Substitutions in a minibinder against an N-acetyltransferase domain-containing protein

The site on this N-acetyltransferase domain-containing protein posed a mixed chemical problem. Exposed hydrophobic side chains lay among basic, acidic and amide groups, so a binder had to cover a nonpolar patch while accommodating polar neighbors that give up water reluctantly. The structures and binding effects described here, however reasonable they appear, were computed and not measured.

Target sequence: MRIYEATIADLDGLASVFNNYRVFYRQESNVEEAKVFLRNRIERKESVIFVAVEDGEYIGFTQLYPSFSSISMKELWILNDLFVQAKKRGAGTGKKLLEAAKEFALENGAKGLKLQTEIDNLSAQRLYAENGYLRDNRYFHYELTF

Starting binder, 67 residues: MTEELKNKIVSEAAKAMKASGSRDVDDLFDIIFETMERNGVSDDDDLLVYSILFAVADRLGIKLPSH

In silico complex, binder last:
């Protein structure tokens, strides 16, 4: 299994696993829209994506969005997506993707990584805690939706 | 795949999951894969796997992760 930063060369395989991720979260399947979305992120350098590839099959990914801490005057990375295909669970792929994200953030001098997960997603919470993430209960989250 | 075969797999997986006493999504996936294999249905189609997952989870009131 190889973990590495995706480029346009990975677009087709990445779009397939990204589409599966969206469908797992009950969105309609649309690989072509996934390709357009991902191409834009990669070409515009608006995200950094790590893929897990095994025997030519794309089995997982994580997507990082750039952010900043004004107080620290440092870069911060949002771990926005983390997904491993269900058939490939139990091989430590999620941990390896988190390790790649951590190494990238360190190499770029970032303050750290942040993420959010559902209160009821105990599996994800366990994975993050085991990998050094600390739960932060100090803030309310507010949204304005259009 | 026929709607009848899919319904059979959903019913069998739901029964096995209920009997297991588990509400863990990982256990549900394992049961679904085993049930598909037992019925001669490939699990290579991830979208088919998810449609079965949703039907079983909805039937049993199991909350699936959301983003």
């Amino acid at each position: 299994m190889r973990i590495y930063e995706a480029t346009i060369a990975d677009l087709d395989g990445l779009a397939s696993v990204f589409n599966n991720y969206r469908v797992f979260y009950r969105q309609e399947s649309n690989v072509e829209e996934a390709k357009v979305f991902l191409r834009n992120r990669i070409e515009r350098k608006e995200s950094v994506i790590f893929v897990a590839v095994e025997d030519g099959e794309y089995i997982g990914f994580t997507q990082l969005y750039p952010s900043f801490s004004s107080i620290s005057m440092k870069e911060l990375w949002i771990l926005n997506d983390l997904f491993v295909q269900a058939k490939k669970r139990g091989a430590g792929t999620g941990k390896k993707l988190l390790e790649a994200a951590k190494e990238f953030a360190l190499e770029n001098g970032a303050k750290g990584l942040k993420l959010q997960t559902e209160i009821d997603n105990l599996s994800a919470q366990r994975l993050y805690a085991e990998n050094g993430y600390l739960r932060d209960n100090r803030y309310f989250h507010y949204e304005l939706t259009f | 795949m026929t709607e009848e075969l899919k319904n059979k797999i959903v019913s069998e997986a739901a029964k096995a999951m209920k009997a297991s006493g588990s509400r863990d999504v990982d256990d549900l996936f394992d049961i679904i894969f085993e049930t598909m294999e037992r019925n001669g249905v490939s699990d290579d189609d991830d979208l088919l796997v998810y449609s079965i997952l949703f039907a079983v989870a909805d039937r049993l009131g199991i909350k699936l992760p959301s983003h």

In the starting model, binder helix 3 lay across target Asn20, Val23 and Phe24. Aspartates in helix 2 and the following loop paired with target Arg89 and Lys87, and the binder's tail reached target Glu118 and Asp120. Each candidate was built from, and compared with, the current lead, initially the starting binder.

Phe29Leu, in helix 2, was predicted to be deleterious. The phenylalanine had packed against target Phe24 and Ala86, whereas leucine touched Ala86 and Arg89. The shorter side chain no longer reached the target's aromatic ring, which may have been costly in this background. The starting binder remained the current lead.

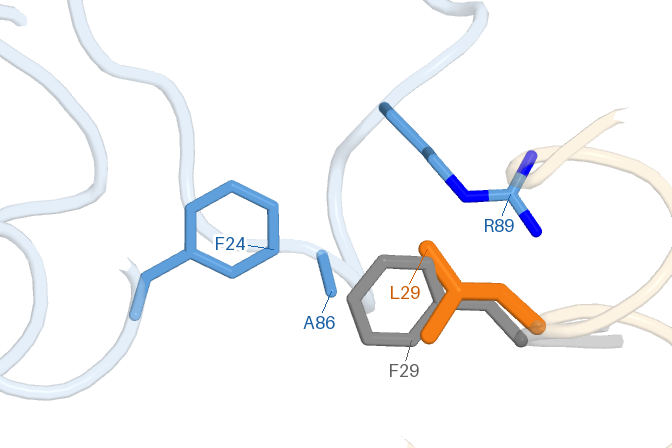
Phe29Leu beside target Phe24, Ala86 and Arg89, with the old side chain gray, the new one orange and target residues blue. In every panel, a dashed line is a polar contact in that particular model; only those that persist from model to model count as bonds in the text.

Asp43Thr, in the loop before helix 3, and Asp58His, within that helix, were together predicted to boost binding. The aspartates had formed salt bridges with target Lys87 and Arg26, respectively; threonine only grazed Lys87, and histidine made no lasting target contact. Meanwhile, binder Leu47 gained packing against target Asn20, and the backbone of binder Pro65 hydrogen-bonded to Arg26. Exposed salt bridges often contribute little, and these may have been traded for a better fit. This candidate became the current lead.

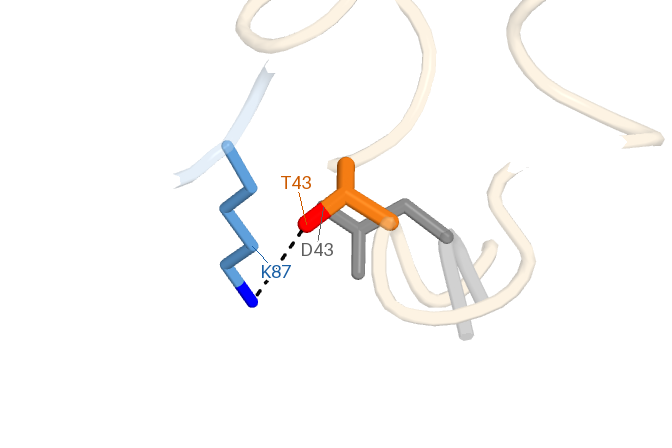
Asp43Thr beside target Lys87.

With Phe29Leu and Phe33Leu in helix 2 and His67Gln at the C-terminus, predicted affinity was higher. Position 29 lost target Phe24 and Ala86 but kept Arg89, and position 33 largely withdrew from target Ala86 and Lys87. Gln67 retained packing on target Tyr25 but lost the histidine's contacts with Tyr21. Binder Asp46 moved its hydrogen bond from target Asn20 to the backbone of Ala86, and binder Tyr50 reached target Phe83. Smaller residues on helix 2 may have let helix 3 settle differently. Given its earlier result, Phe29Leu evidently depended on context or was outweighed by its partners. All three substitutions entered the current lead.

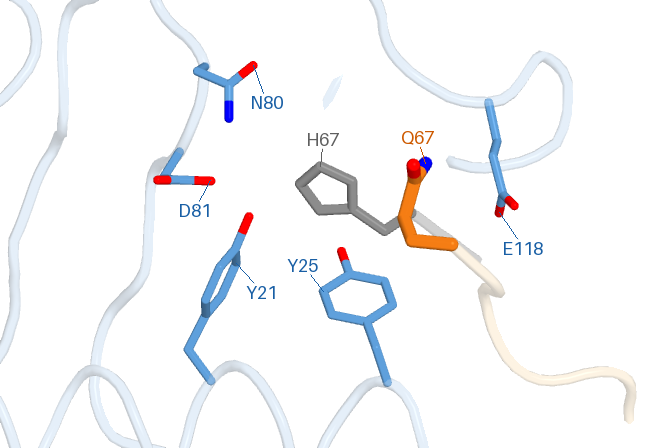
His67Gln among target Tyr21, Tyr25, Asn80, Asp81 and Glu118.

The helix 3 combination of Asp46Glu, Leu47Tyr and Phe54Met was predicted to be strongly harmful and was dropped. No reliable binding mode emerged. In the current lead, Asp46 bonded to the backbone of target Ala86, Leu47 rested on target Asn20 and Val23, and Phe54 covered target Phe24 and Arg26. Either added bulk at 46 and 47 or the missing ring at 54 could have spoiled the fit.

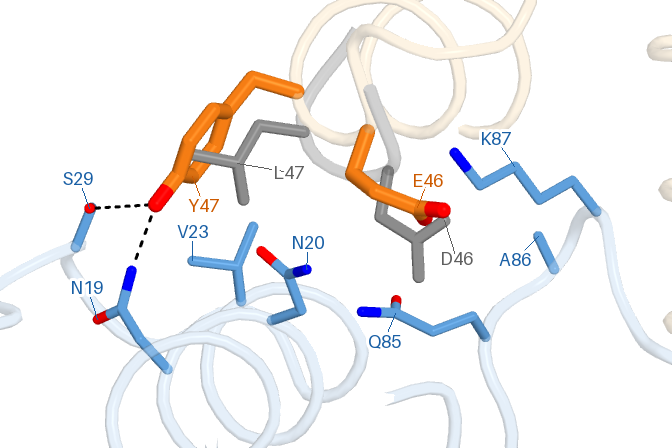
Asp46Glu and Leu47Tyr near target Asn20, Val23, Gln85 and Ala86.

Predicted affinity was much lower for the loop substitutions Asp44Glu and Leu64Ile, so neither was kept. Glutamate preserved the salt bridge to target Lys87, but its longer reach brought it near target Glu57, suggesting charge repulsion. Position 64, previously in marginal contact with target Arg26, now packed on Phe24, while binder Pro65 lost Phe24 and binder Tyr50 lost target Val23.

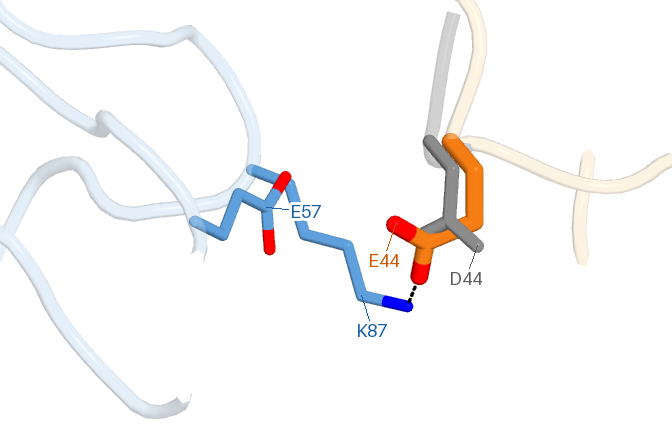
Asp44Glu beside target Glu57 and Lys87.

Leu33Asp, in helix 2, was predicted to diminish binding sharply and was rejected. Both side chains only brushed target Ala86 and Lys87, so direct contacts did not explain the result. Binder Asp46, however, switched its hydrogen bond from the Ala86 backbone back to target Asn20. A charge replacing a nonpolar residue may have disturbed the packing between the binder's own helices.

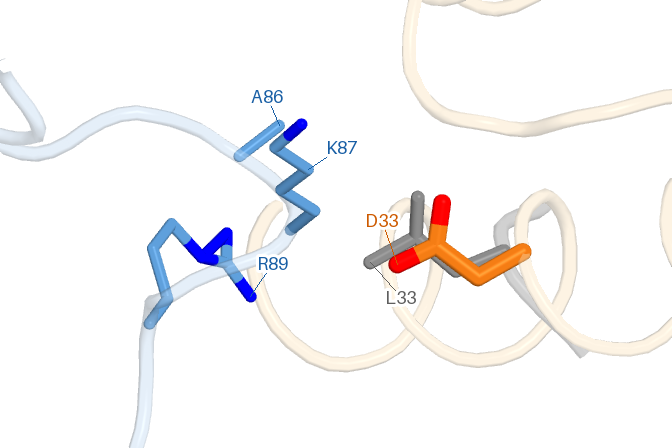
Leu33Asp near target Ala86, Lys87 and Arg89.

Leu47Trp with Val49Ile, both in helix 3, was predicted to be highly deleterious, leaving the current lead unchanged. The complex could not be modelled with confidence. Leucine had fitted against target Asn20 and Val23, and valine had scarcely reached target Ala86. Both replacements added volume, and the large indole was a plausible source of crowding.

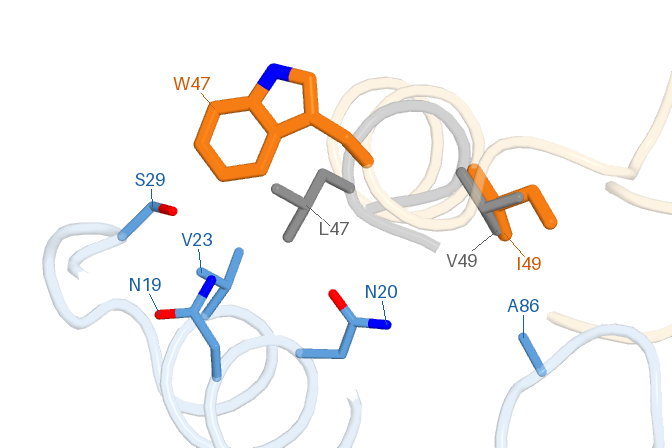
Leu47Trp and Val49Ile near target Asn20, Val23 and Ala86.

Combining Leu29Phe in helix 2 with Leu64Asn and Ser66Leu in the tail gave far lower predicted affinity, and the candidate was discarded. Its placement on the target was uncertain. Leu29 had packed on target Arg89, Leu64 had skimmed target Arg26, and Ser66 had bonded to target Glu118 through both backbone and side chain. Leucine lacks the hydroxyl to engage that carboxylate, a possible cause, since phenylalanine at 29 had been accommodated in earlier designs.

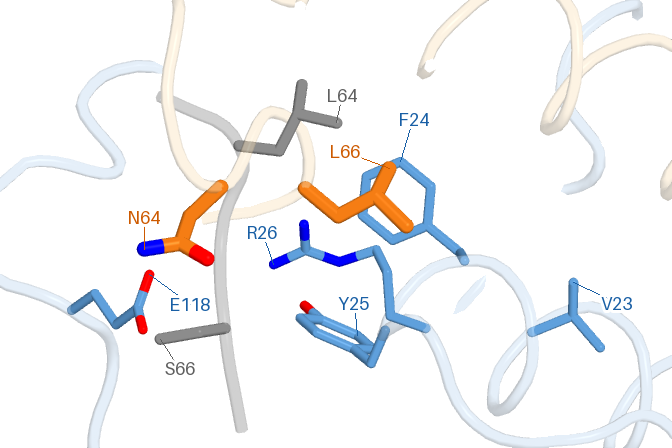
Ser66Leu and Leu64Asn, overlaid on the earlier design's pose, near target Phe24, Arg26 and Glu118.

Val25Met in helix 2 and Tyr50Ile in helix 3 were jointly predicted to be very harmful and were not adopted. Methionine reached target Phe24, where valine had made no persistent contact. Isoleucine kept target Val23 and Phe24 but lost the tyrosine's contacts with Asn20 and Phe83. A short, branched side chain appeared unable to span this patch.

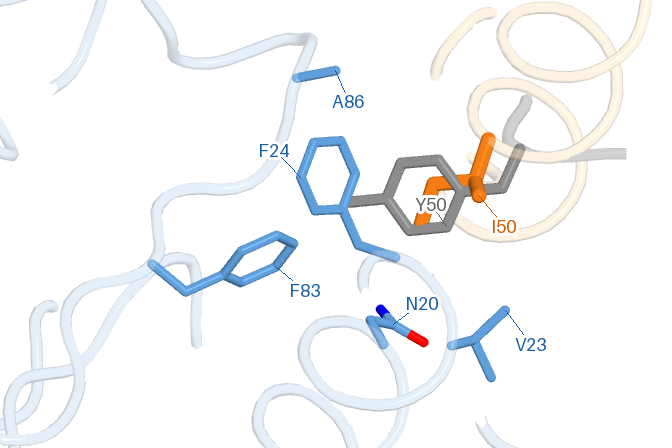
Tyr50Ile among target Asn20, Val23, Phe24, Phe83 and Ala86.

Asp26Asn in helix 2, paired with Tyr50His in helix 3, was predicted to diminish binding greatly, and the current lead stood. There was no dependable pose to inspect. Asp26 had formed a salt bridge and a backbone hydrogen bond with target Arg89 and a hydrogen bond with target Ser123; neutral asparagine could not supply the charge pair. Histidine offered a smaller, more polar ring to target Phe24 and Phe83. Either change could have been responsible.

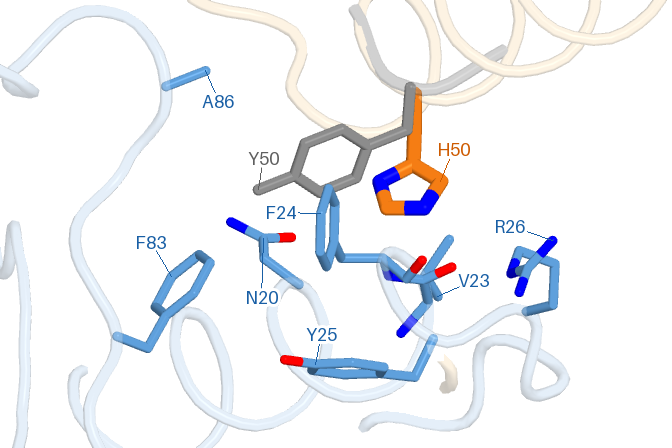
Tyr50His, overlaid on the earlier design's pose, near target Asn20, Val23, Phe24 and Phe83.

Tyr50Phe, in helix 3, was predicted to be beneficial. The ring kept target Asn20, Phe24 and Phe83, and although it lost Val23, binder Phe54 took up that contact. Binder Asp44 also gained a backbone hydrogen bond to target Gln85. The tyrosine hydroxyl had made no steady hydrogen bond to the target, so removing it probably spared the cost of burying a polar group while preserving the ring's reach. This candidate became the current lead.

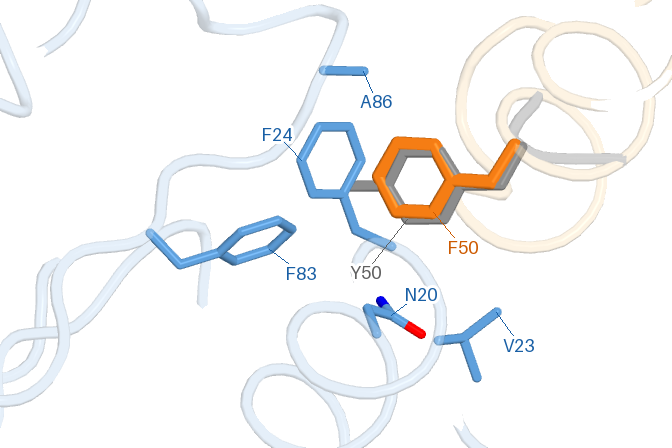
Tyr50Phe among target Asn20, Val23, Phe24, Phe83 and Ala86.

The loop substitution Asp44Ser was predicted to be essentially neutral and was not carried forward. Serine replaced the salt bridge to target Lys87 with a hydrogen bond, keeping both the packing on that residue and the backbone bond to target Gln85. A short polar side chain seemed sufficient here, with or without charge.

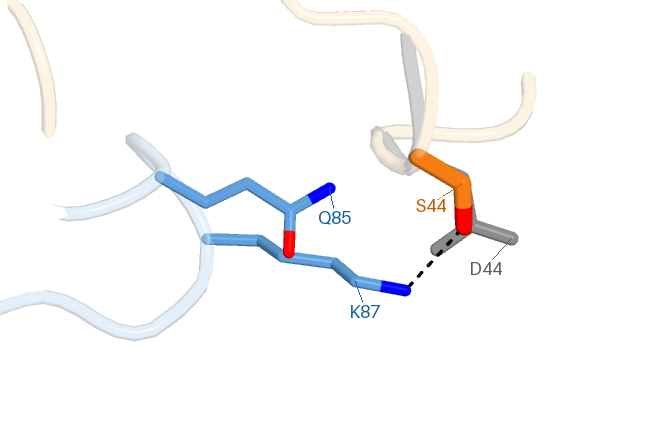
Asp44Ser beside target Gln85 and Lys87.

For Asp44Tyr in the same loop with Leu47Phe in helix 3, predicted affinity was far lower, and both were set aside. The model did not settle on a credible complex. Rigid rings had replaced compact residues facing target Gln85 and Lys87 at position 44 and target Asn20 and Val23 at position 47, so crowding was possible at either.

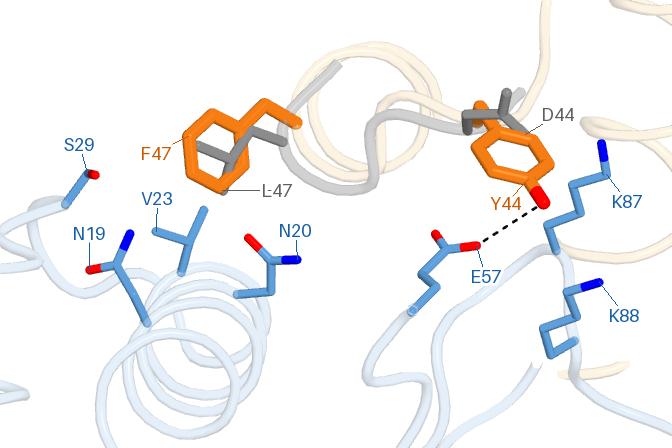
Leu47Phe and Asp44Tyr near target Asn20, Val23, Glu57 and Lys87.

Leu29Ile in helix 2 with Phe50Leu in helix 3 was predicted to be strongly deleterious and did not displace the current lead. Isoleucine added target Ala86 to the existing Arg89 contact, while leucine gained target Val23 but lost Phe83. Binder Asp30 lost its salt bridge to Arg89, the backbone bonds of binder Asp26 and Asp44 disappeared, and binder Asp46 approached the like charge of target Glu57. As with isoleucine at 50, an aliphatic residue there fell short of Phe83, and the binder may have shifted as a result.

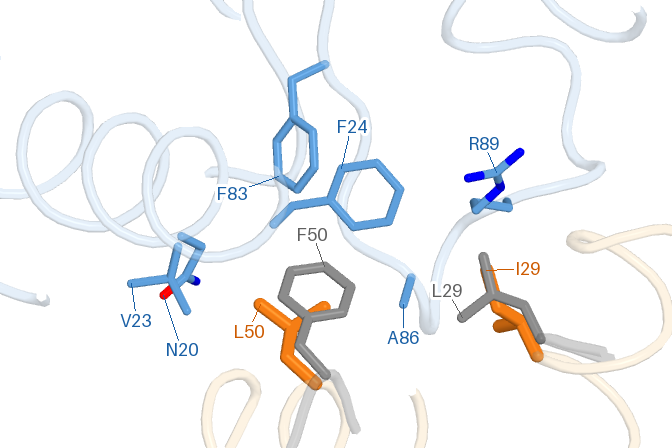
Phe50Leu and Leu29Ile among target Asn20, Val23, Phe24, Phe83, Ala86 and Arg89.

The neighboring helix 3 substitutions Asp46Asn and Leu47Phe were predicted to diminish binding substantially and were rejected. Asparagine hydrogen-bonded to target Gln85 instead of the Ala86 backbone. Phenylalanine touched the same target residues as leucine, Asn20 and Val23, yet binder Asp44 lost its backbone bond to Gln85 and its packing on target Lys87, and binder Phe54 lost Val23. The altered hydrogen bond or the larger ring may have displaced the start of the helix.

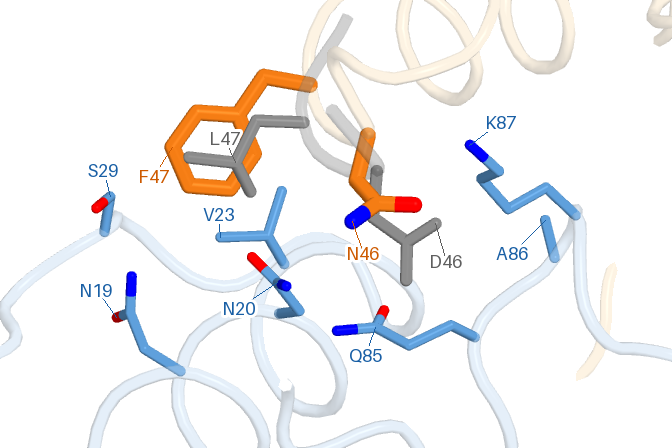
Asp46Asn and Leu47Phe near target Asn20, Val23, Gln85, Ala86 and Lys87.

Asp26Glu in helix 2, Asp46Pro in helix 3 and Pro65Val in the tail were predicted to be severely harmful as a set, and none was retained. The binding geometry was unresolved. Glutamate lengthened the side chain engaging target Arg89 and Ser123, proline removed the carboxylate bonded to the target Ala86 backbone, and valine replaced the rigid residue lying against target Phe24 and Arg26. These effects could not be separated.

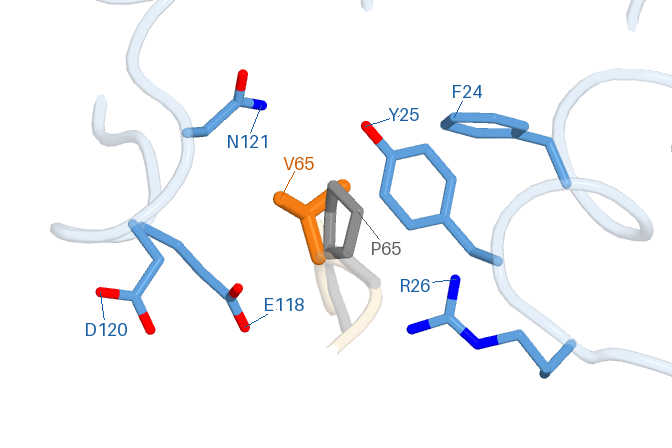
Pro65Val near target Phe24, Tyr25, Arg26, Glu118 and Asp120.

The tail substitutions Leu64Trp and Pro65Ile gave much lower predicted affinity and were not kept. Tryptophan packed on target Phe24 and Arg26 and bonded to the Phe24 backbone, where leucine had hardly engaged the target. Isoleucine kept Phe24 and added target Tyr25, Asp120 and Asn121, but lost the backbone bond to Arg26. Broader contact did not explain the decline; loss of that bond or of proline's rigidity may have mattered more.

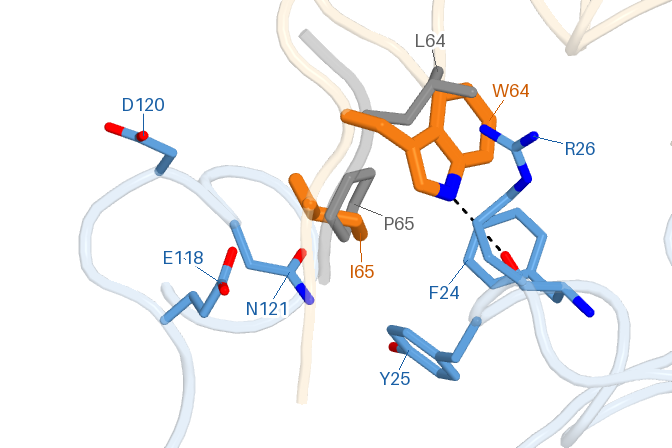
Pro65Ile and Leu64Trp near target Phe24, Tyr25, Arg26, Asp120 and Asn121.

The best design overall carried Phe29Leu, Phe33Leu, Asp43Thr, Tyr50Phe, Asp58His and His67Gln. Its predicted affinity was far higher than that of the starting binder, and its interface was modelled with confidence.

Final sequence: MTEELKNKIVSEAAKAMKASGSRDVDDLLDIILETMERNGVSTDDDLLVFSILFAVAHRLGIKLPSQ

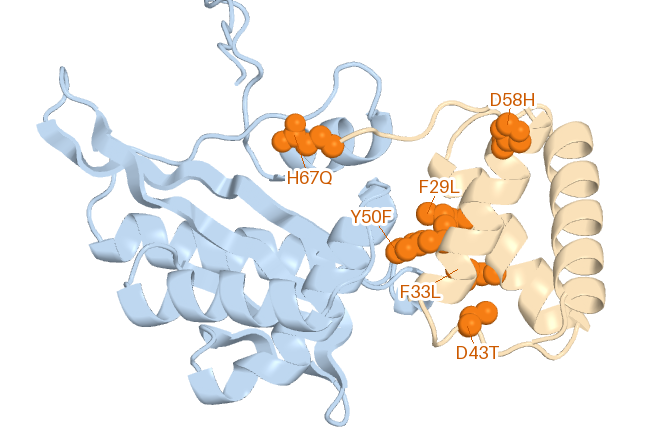
The final complex, with the target pale blue, the binder pale orange and side chains that differ from the start shown as orange spheres.

Overall, the predictions favored a hydrophobic helix 3 face over target Val23, Phe24 and Phe83, formed by binder Leu47, Phe50, Leu53 and Phe54. Position 50 did best with a nonpolar ring long enough to reach Phe83. Around this core, the favored design used Asp26 and Asp30 against target Arg89, with Leu29 packed alongside, Asp46 against the target Ala86 backbone, and a short polar residue, aspartate or serine, at 44 beside target Lys87. In the tail, Lys63 paired with target Asp120, Pro65 engaged target Phe24 and Arg26, and Ser66 bonded to target Glu118. Salt bridges from positions 43 and 58 appeared dispensable. The predictions disfavored aspartate at 33 and, on evidence from combined substitutions only, aromatic residues at 47, smaller residues at 50, longer side chains at 44, and replacement of Asp26, Asp46 or residues 64 to 66.